Substitutions in a minibinder directed at a Flavobacterium GLPGLI family protein

The target was a GLPGLI family protein from Flavobacterium.

Target sequence: MKLLTYLFCLFALQTLYSQQVYKFDCEVIYQFYYKHKNLRDTRSYLVNSKDNSYYALKIPVGKRKYRIKLMDYNGLVANQVFKKEELEKQSVLIALFNANSYINPHKYQINNYDFQKQSDTLVDGKLFKKIKLETTNEELKKNKNIGHNLYIVDQSFNFLPTFDFATAYEIWKARKNFPNGLLTQFYMYNSKNEVVHELQFKEIVYRDFKISYFNYTPQKP

Starting binder sequence: MREIYGLSDWDRISKAVLKDGKAYVYSDLGIIIFNVFDEEDAVRKVKDYFDLDDEDVELLREMLRQ

All structures and binding outcomes described here were predicted by computation, and none was measured.

(1) The first mutant carried E to K at position 40, in the binder's first helix, where the glutamate had no stable contact with the target. Predicted affinity was essentially unchanged. The lysine made no stable contact either, so the charge reversal probably lay too far from the interface to matter.

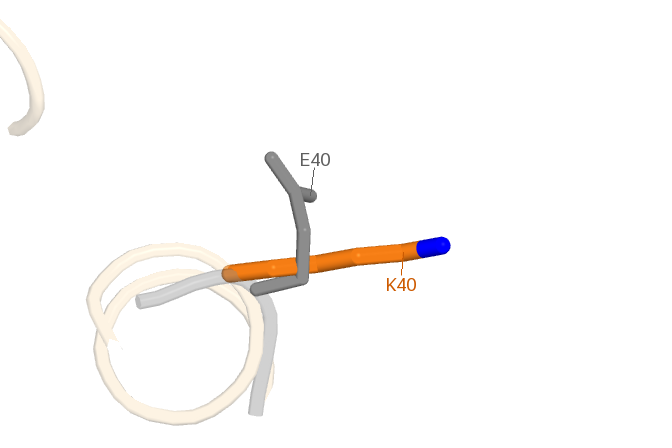
E to K at position 40, with the old side chain gray and the new one orange; target residues, blue in close-ups, are too distant to appear here. Throughout, dashed lines are the polar contacts of just the one model drawn; the discussion ignores those that don't recur across predictions.

(2) Two loop substitutions were combined: W to F at position 10 and F to R at position 37. W10 had rested against target F165, while F37 had no lasting partner. The mutant was expected to bind about as well as the start. F10 lay against target M188 instead and R37 stayed free, suggesting an even trade of hydrophobic contacts.

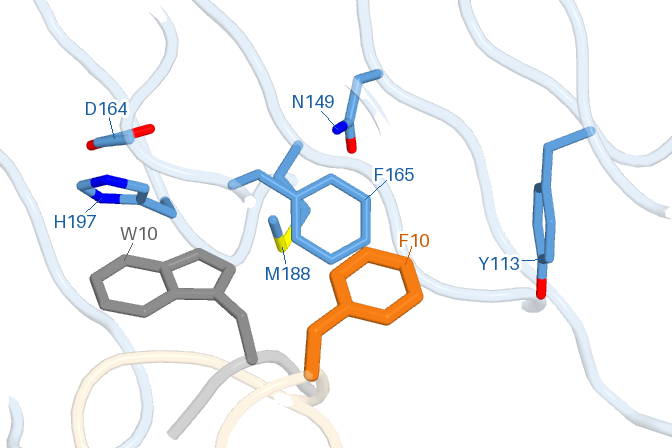
W to F at position 10, with target residues including D164, F165, M188 and H197.

(3) L to F at position 7 was paired with D to E at position 51, both in loops. L7 had leaned on target Y34 and K37, and D51 had grazed target K69. Predicted affinity held level. In a shifted pose, F7 met target F32 and L39, and E51 formed salt bridges with target R43 and K69. Binder D56 lost its salt bridge to target K37, perhaps offsetting these gains.

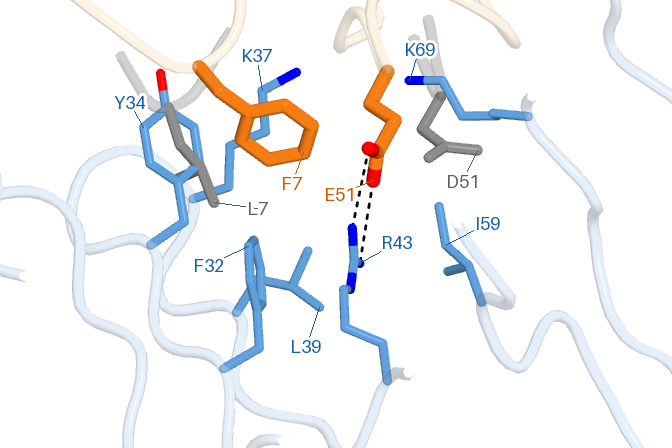
L to F at position 7 and D to E at position 51, with target residues including F32, K37, L39, R43 and K69.

(4) The same leucine, beside target Y34 and K37, was changed alone, L to I at position 7. This made no appreciable difference to predicted binding. The isoleucine kept only the Y34 contact, implying that packing against target K37 contributed little.

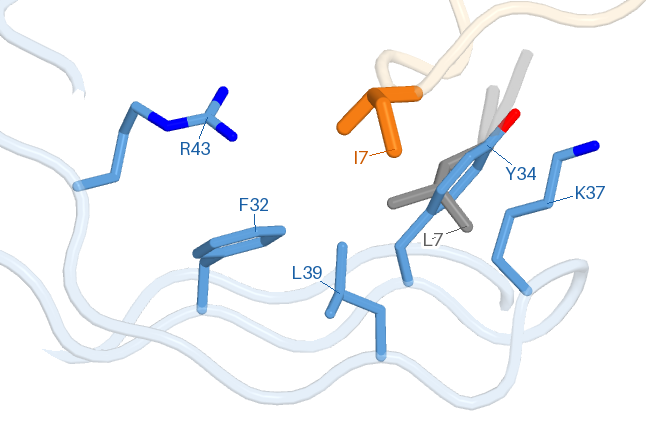
L to I at position 7 near target Y34, K37 and L39, with the old binder superposed on the new pose.

(5) This mutant joined L to W at loop position 29 with D to Y at position 56, in the second helix. The L29 backbone had hydrogen-bonded to target Y102, and D56 had formed a salt bridge with target K37. Predicted affinity neither rose nor fell, leaving the start as the running best. W29 kept the Y102 bond and reached target M71 and H106, whereas Y56 found no stable partner. Gain and loss may have cancelled.

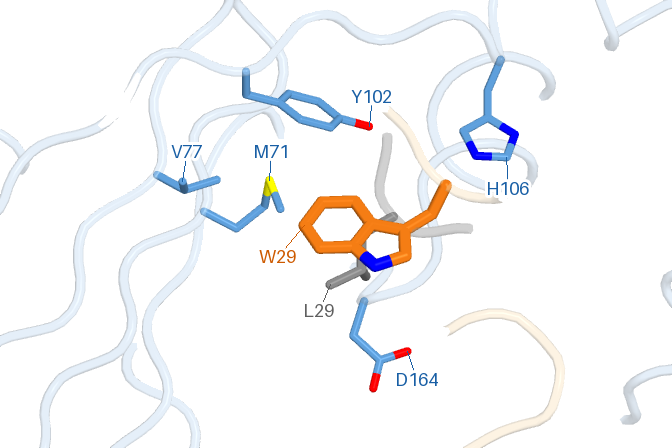
L to W at position 29, with target M71, V77, Y102, H106 and D164.

(6) D to P at position 9 replaced a loop aspartate that had no persistent target contact. Predicted affinity rose sharply, and the mutant became the running best. The proline nestled among target F32, Y34, M188 and H197, and new hydrogen bonds linked binder Y5, L7 and W10 to target K37, R43 and D164, respectively. A nonpolar ring probably suited this largely aromatic patch better than a carboxylate, and its restricted backbone may have positioned the surrounding loop.

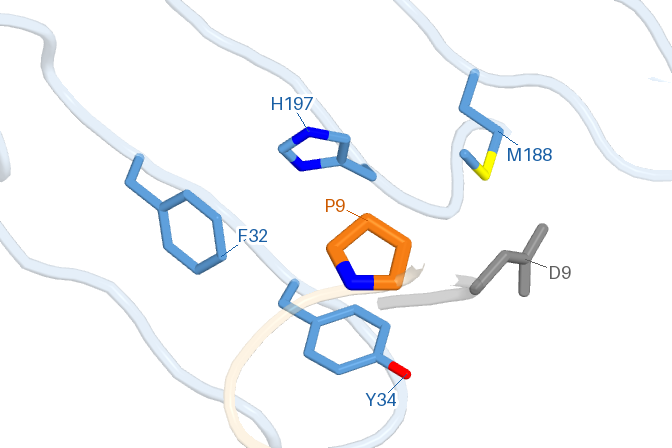
D to P at position 9 among target F32, Y34, M188 and H197, with the old binder superposed on the new pose.

(7) With P9 in place, Y to I at position 5 was combined with I to K at position 32. Y5, in a loop, had touched target H36 and made a backbone hydrogen bond to target K37; I32, in the third strand, had lain against target V77 and N100. The mutant was expected to be a much weaker binder. I5 preserved the tyrosine's contacts, but K32 lost N100, and the binder's loop lost its bonds to target R43 and D164. A charge beside the hydrophobic V77 was a plausible cause, although neither substitution was tested alone.

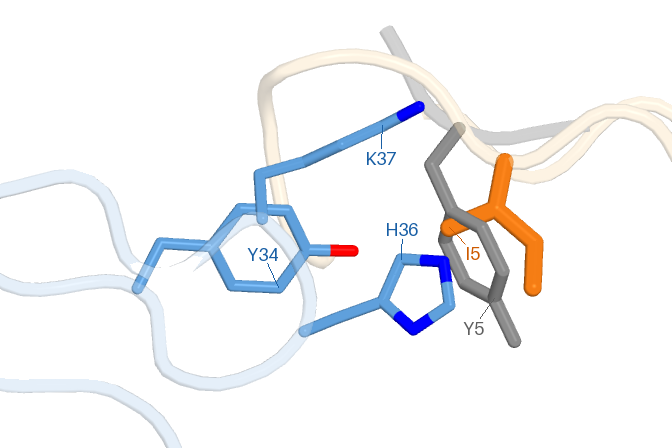
Y to I at position 5, with target Y34, H36 and K37.

(8) Y to F at position 5 removed the hydroxyl from the residue adjoining target H36 and K37. Predicted affinity stayed close to that of the running best. F5 retained those contacts and also packed against K37, so the hydroxyl appeared dispensable.

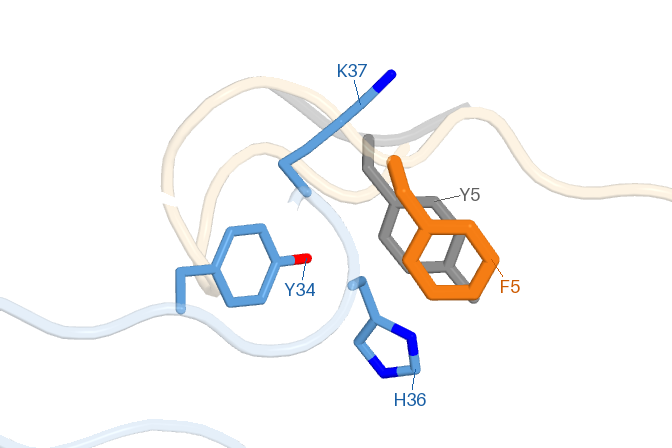
Y to F at position 5, beside target Y34, H36 and K37.

(9) S to D at position 8 altered a loop serine that only brushed target F32, Y34 and R43. The result was a comparable binder by prediction. The aspartate likewise made only glancing contacts, including with target R43 and K69, and apparently gained little from their positive charge.

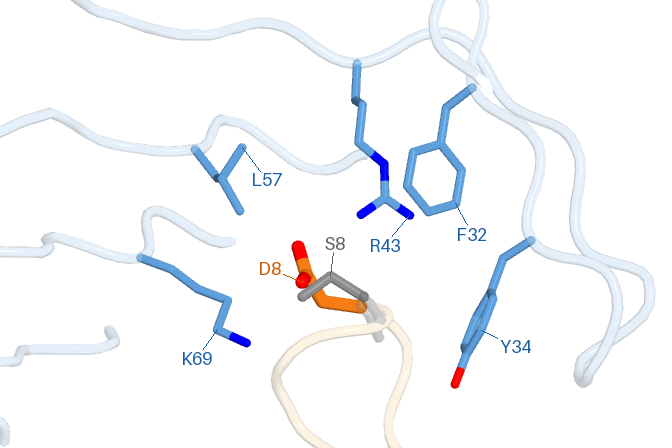
S to D at position 8, with target F32, Y34, R43, L57 and K69.

(10) S to I at position 8 replaced the same lightly engaged serine. Predicted affinity fell steeply. The binder shifted, bringing I8 against target Y113, while Y5 lost target H36 and K37 and W10 lost its bond to target D164. Since serine and aspartate were both accommodated, a bulky, branched hydrophobic residue may have been incompatible with the loop's arrangement.

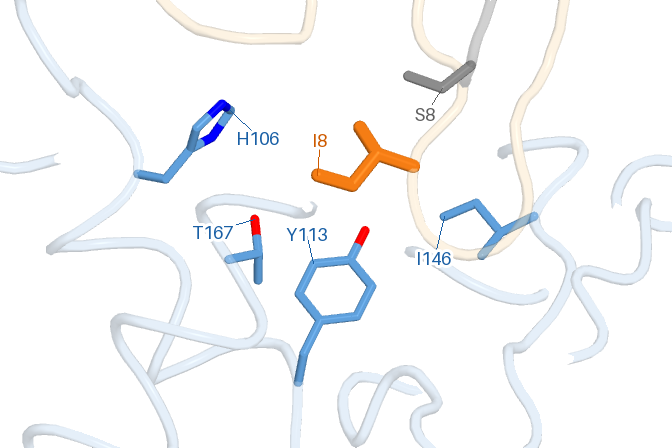
S to I at position 8 near target H106, Y113, I146 and T167, with the old binder superposed on the new pose.

(11) L to D at position 7 was made together with D to M at position 51. In the running best, L7 touched target I59 and made a backbone hydrogen bond to target R43, while D51 scarcely reached target R67. The mutant was expected to be a stronger binder, and both substitutions were carried forward. D7 kept the R43 bond and contacted target L39, and M51 settled against target I59 and R67. An acid near R43 and a flexible nonpolar chain by I59 both seemed suitable, but their contributions could not be separated.

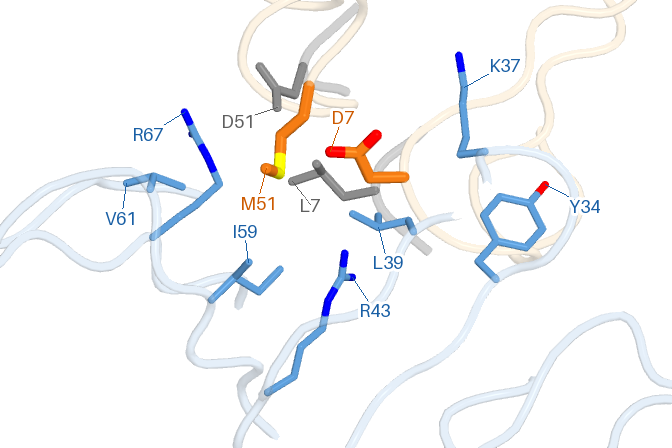
L to D at position 7 and D to M at position 51, with target residues including L39, R43, I59 and R67.

(12) F to Y at position 34 added a hydroxyl to a third-strand ring that rested on target N100. No real change in predicted affinity followed. The tyrosine made the same contact, and its hydroxyl seemed neither to help nor to obstruct.

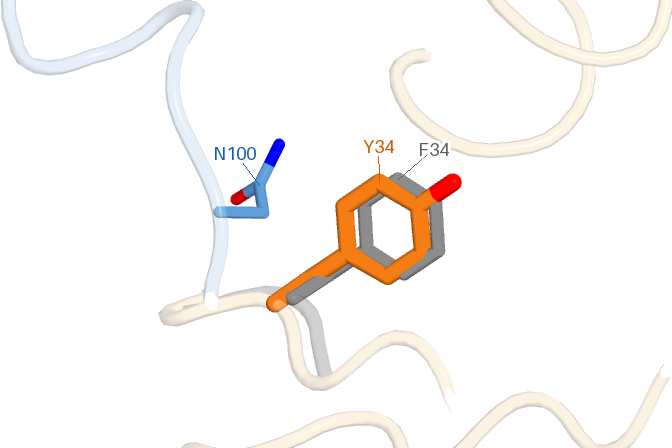
F to Y at position 34, next to target N100.

(13) P to D at position 9 was coupled with W to F at position 10. P9 had occupied the target patch of F32, Y34, M188 and H197; W10 had hydrogen-bonded to target D164 and lain against target F165 and M188. Predicted affinity fell far below that of the running best. D9 kept only Y34 and M188. F10 added contacts with target F186 and H197 but could not donate the hydrogen bond, and binder D7 lost its bond to target R43. Because F10 had been tolerated in the second mutant, removal of the proline was the likelier cause, though the tryptophan may have mattered more in this background.

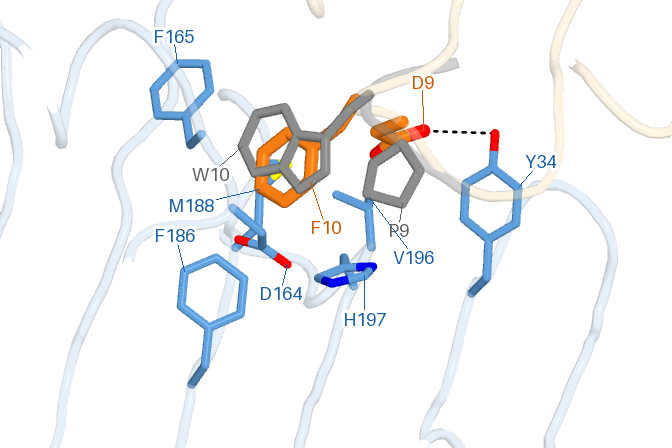
P to D at position 9 and W to F at position 10, with target residues including Y34, D164, F165, M188 and H197.

(14) The same residues, at the aromatic patch and target D164, were changed by P to M at position 9 and W to Y at position 10. A far weaker binder was expected. M9 reached only target Y34 and M188, Y10 packed without bonding to target D164, and binder D7 again lost its bond to target R43. Hydrophobicity alone seemed unable to replace the proline ring and the tryptophan's hydrogen bond, although their separate roles remained unresolved.

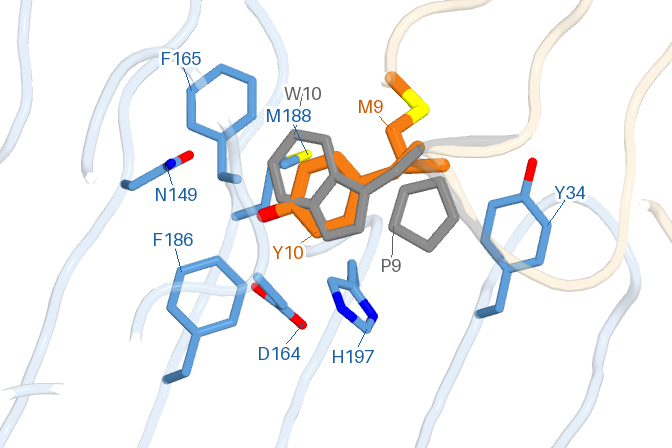
P to M at position 9 and W to Y at position 10, with target residues including Y34, D164, F165, M188 and H197.

(15) L to N at position 29 replaced a leucine that touched target M71 and bonded through its backbone to target Y102. Predicted affinity rose, making this mutant the running best. N29 gave up M71 but kept the Y102 bond, contacted target F165 and hydrogen-bonded to the backbone of target D164 and A166. Binder D7 also gained a salt bridge with target K69. The small amide probably satisfied backbone groups that leucine could not.

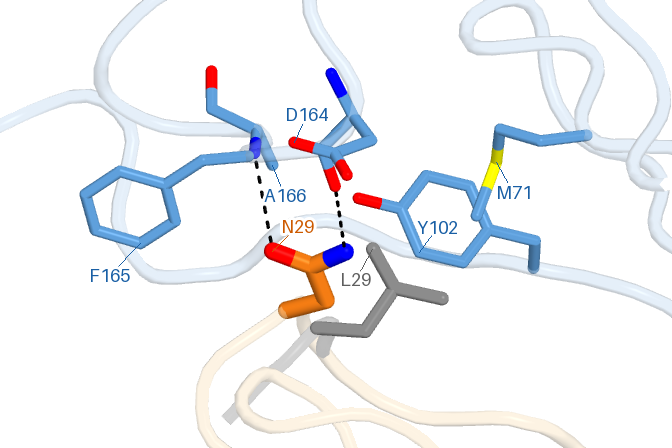
L to N at position 29, with target M71, Y102, D164, F165 and A166.

The best design overall combined L to D at position 7, D to P at position 9, L to N at position 29 and D to M at position 51. It was expected to be a much stronger binder than the start, and its interface was modelled with confidence.

Final binder sequence: MREIYGDSPWDRISKAVLKDGKAYVYSDNGIIIFNVFDEEDAVRKVKDYFMLDDEDVELLREMLRQ

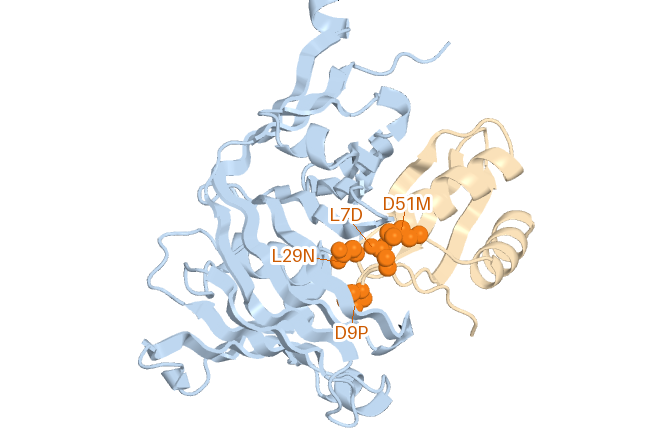
The final complex, with the target pale blue, the binder pale orange and side chains that differ from the start as orange spheres.

The predictions favored a binder loop with proline at position 9 against target F32, Y34, M188 and H197, followed by a tryptophan that both packed and bonded to target D164. They also favored a small amide at position 29 and, as a pair, an acid at position 7 near target R43 and K69 with methionine at position 51 against target R67. Unchanged binder residues carried much of the remaining interface: I31 and I33 paired backbones with target I103 and S101, aromatic Y5, F34 and Y49 lay against target H36, N100 and V77, and acidic D11, D48 and D56 met target K69, R67 and K37, respectively. The predictions disfavored a bulky hydrophobic residue at position 8, replacement of P9 and W10 together, and lysine at position 32 combined with isoleucine at position 5.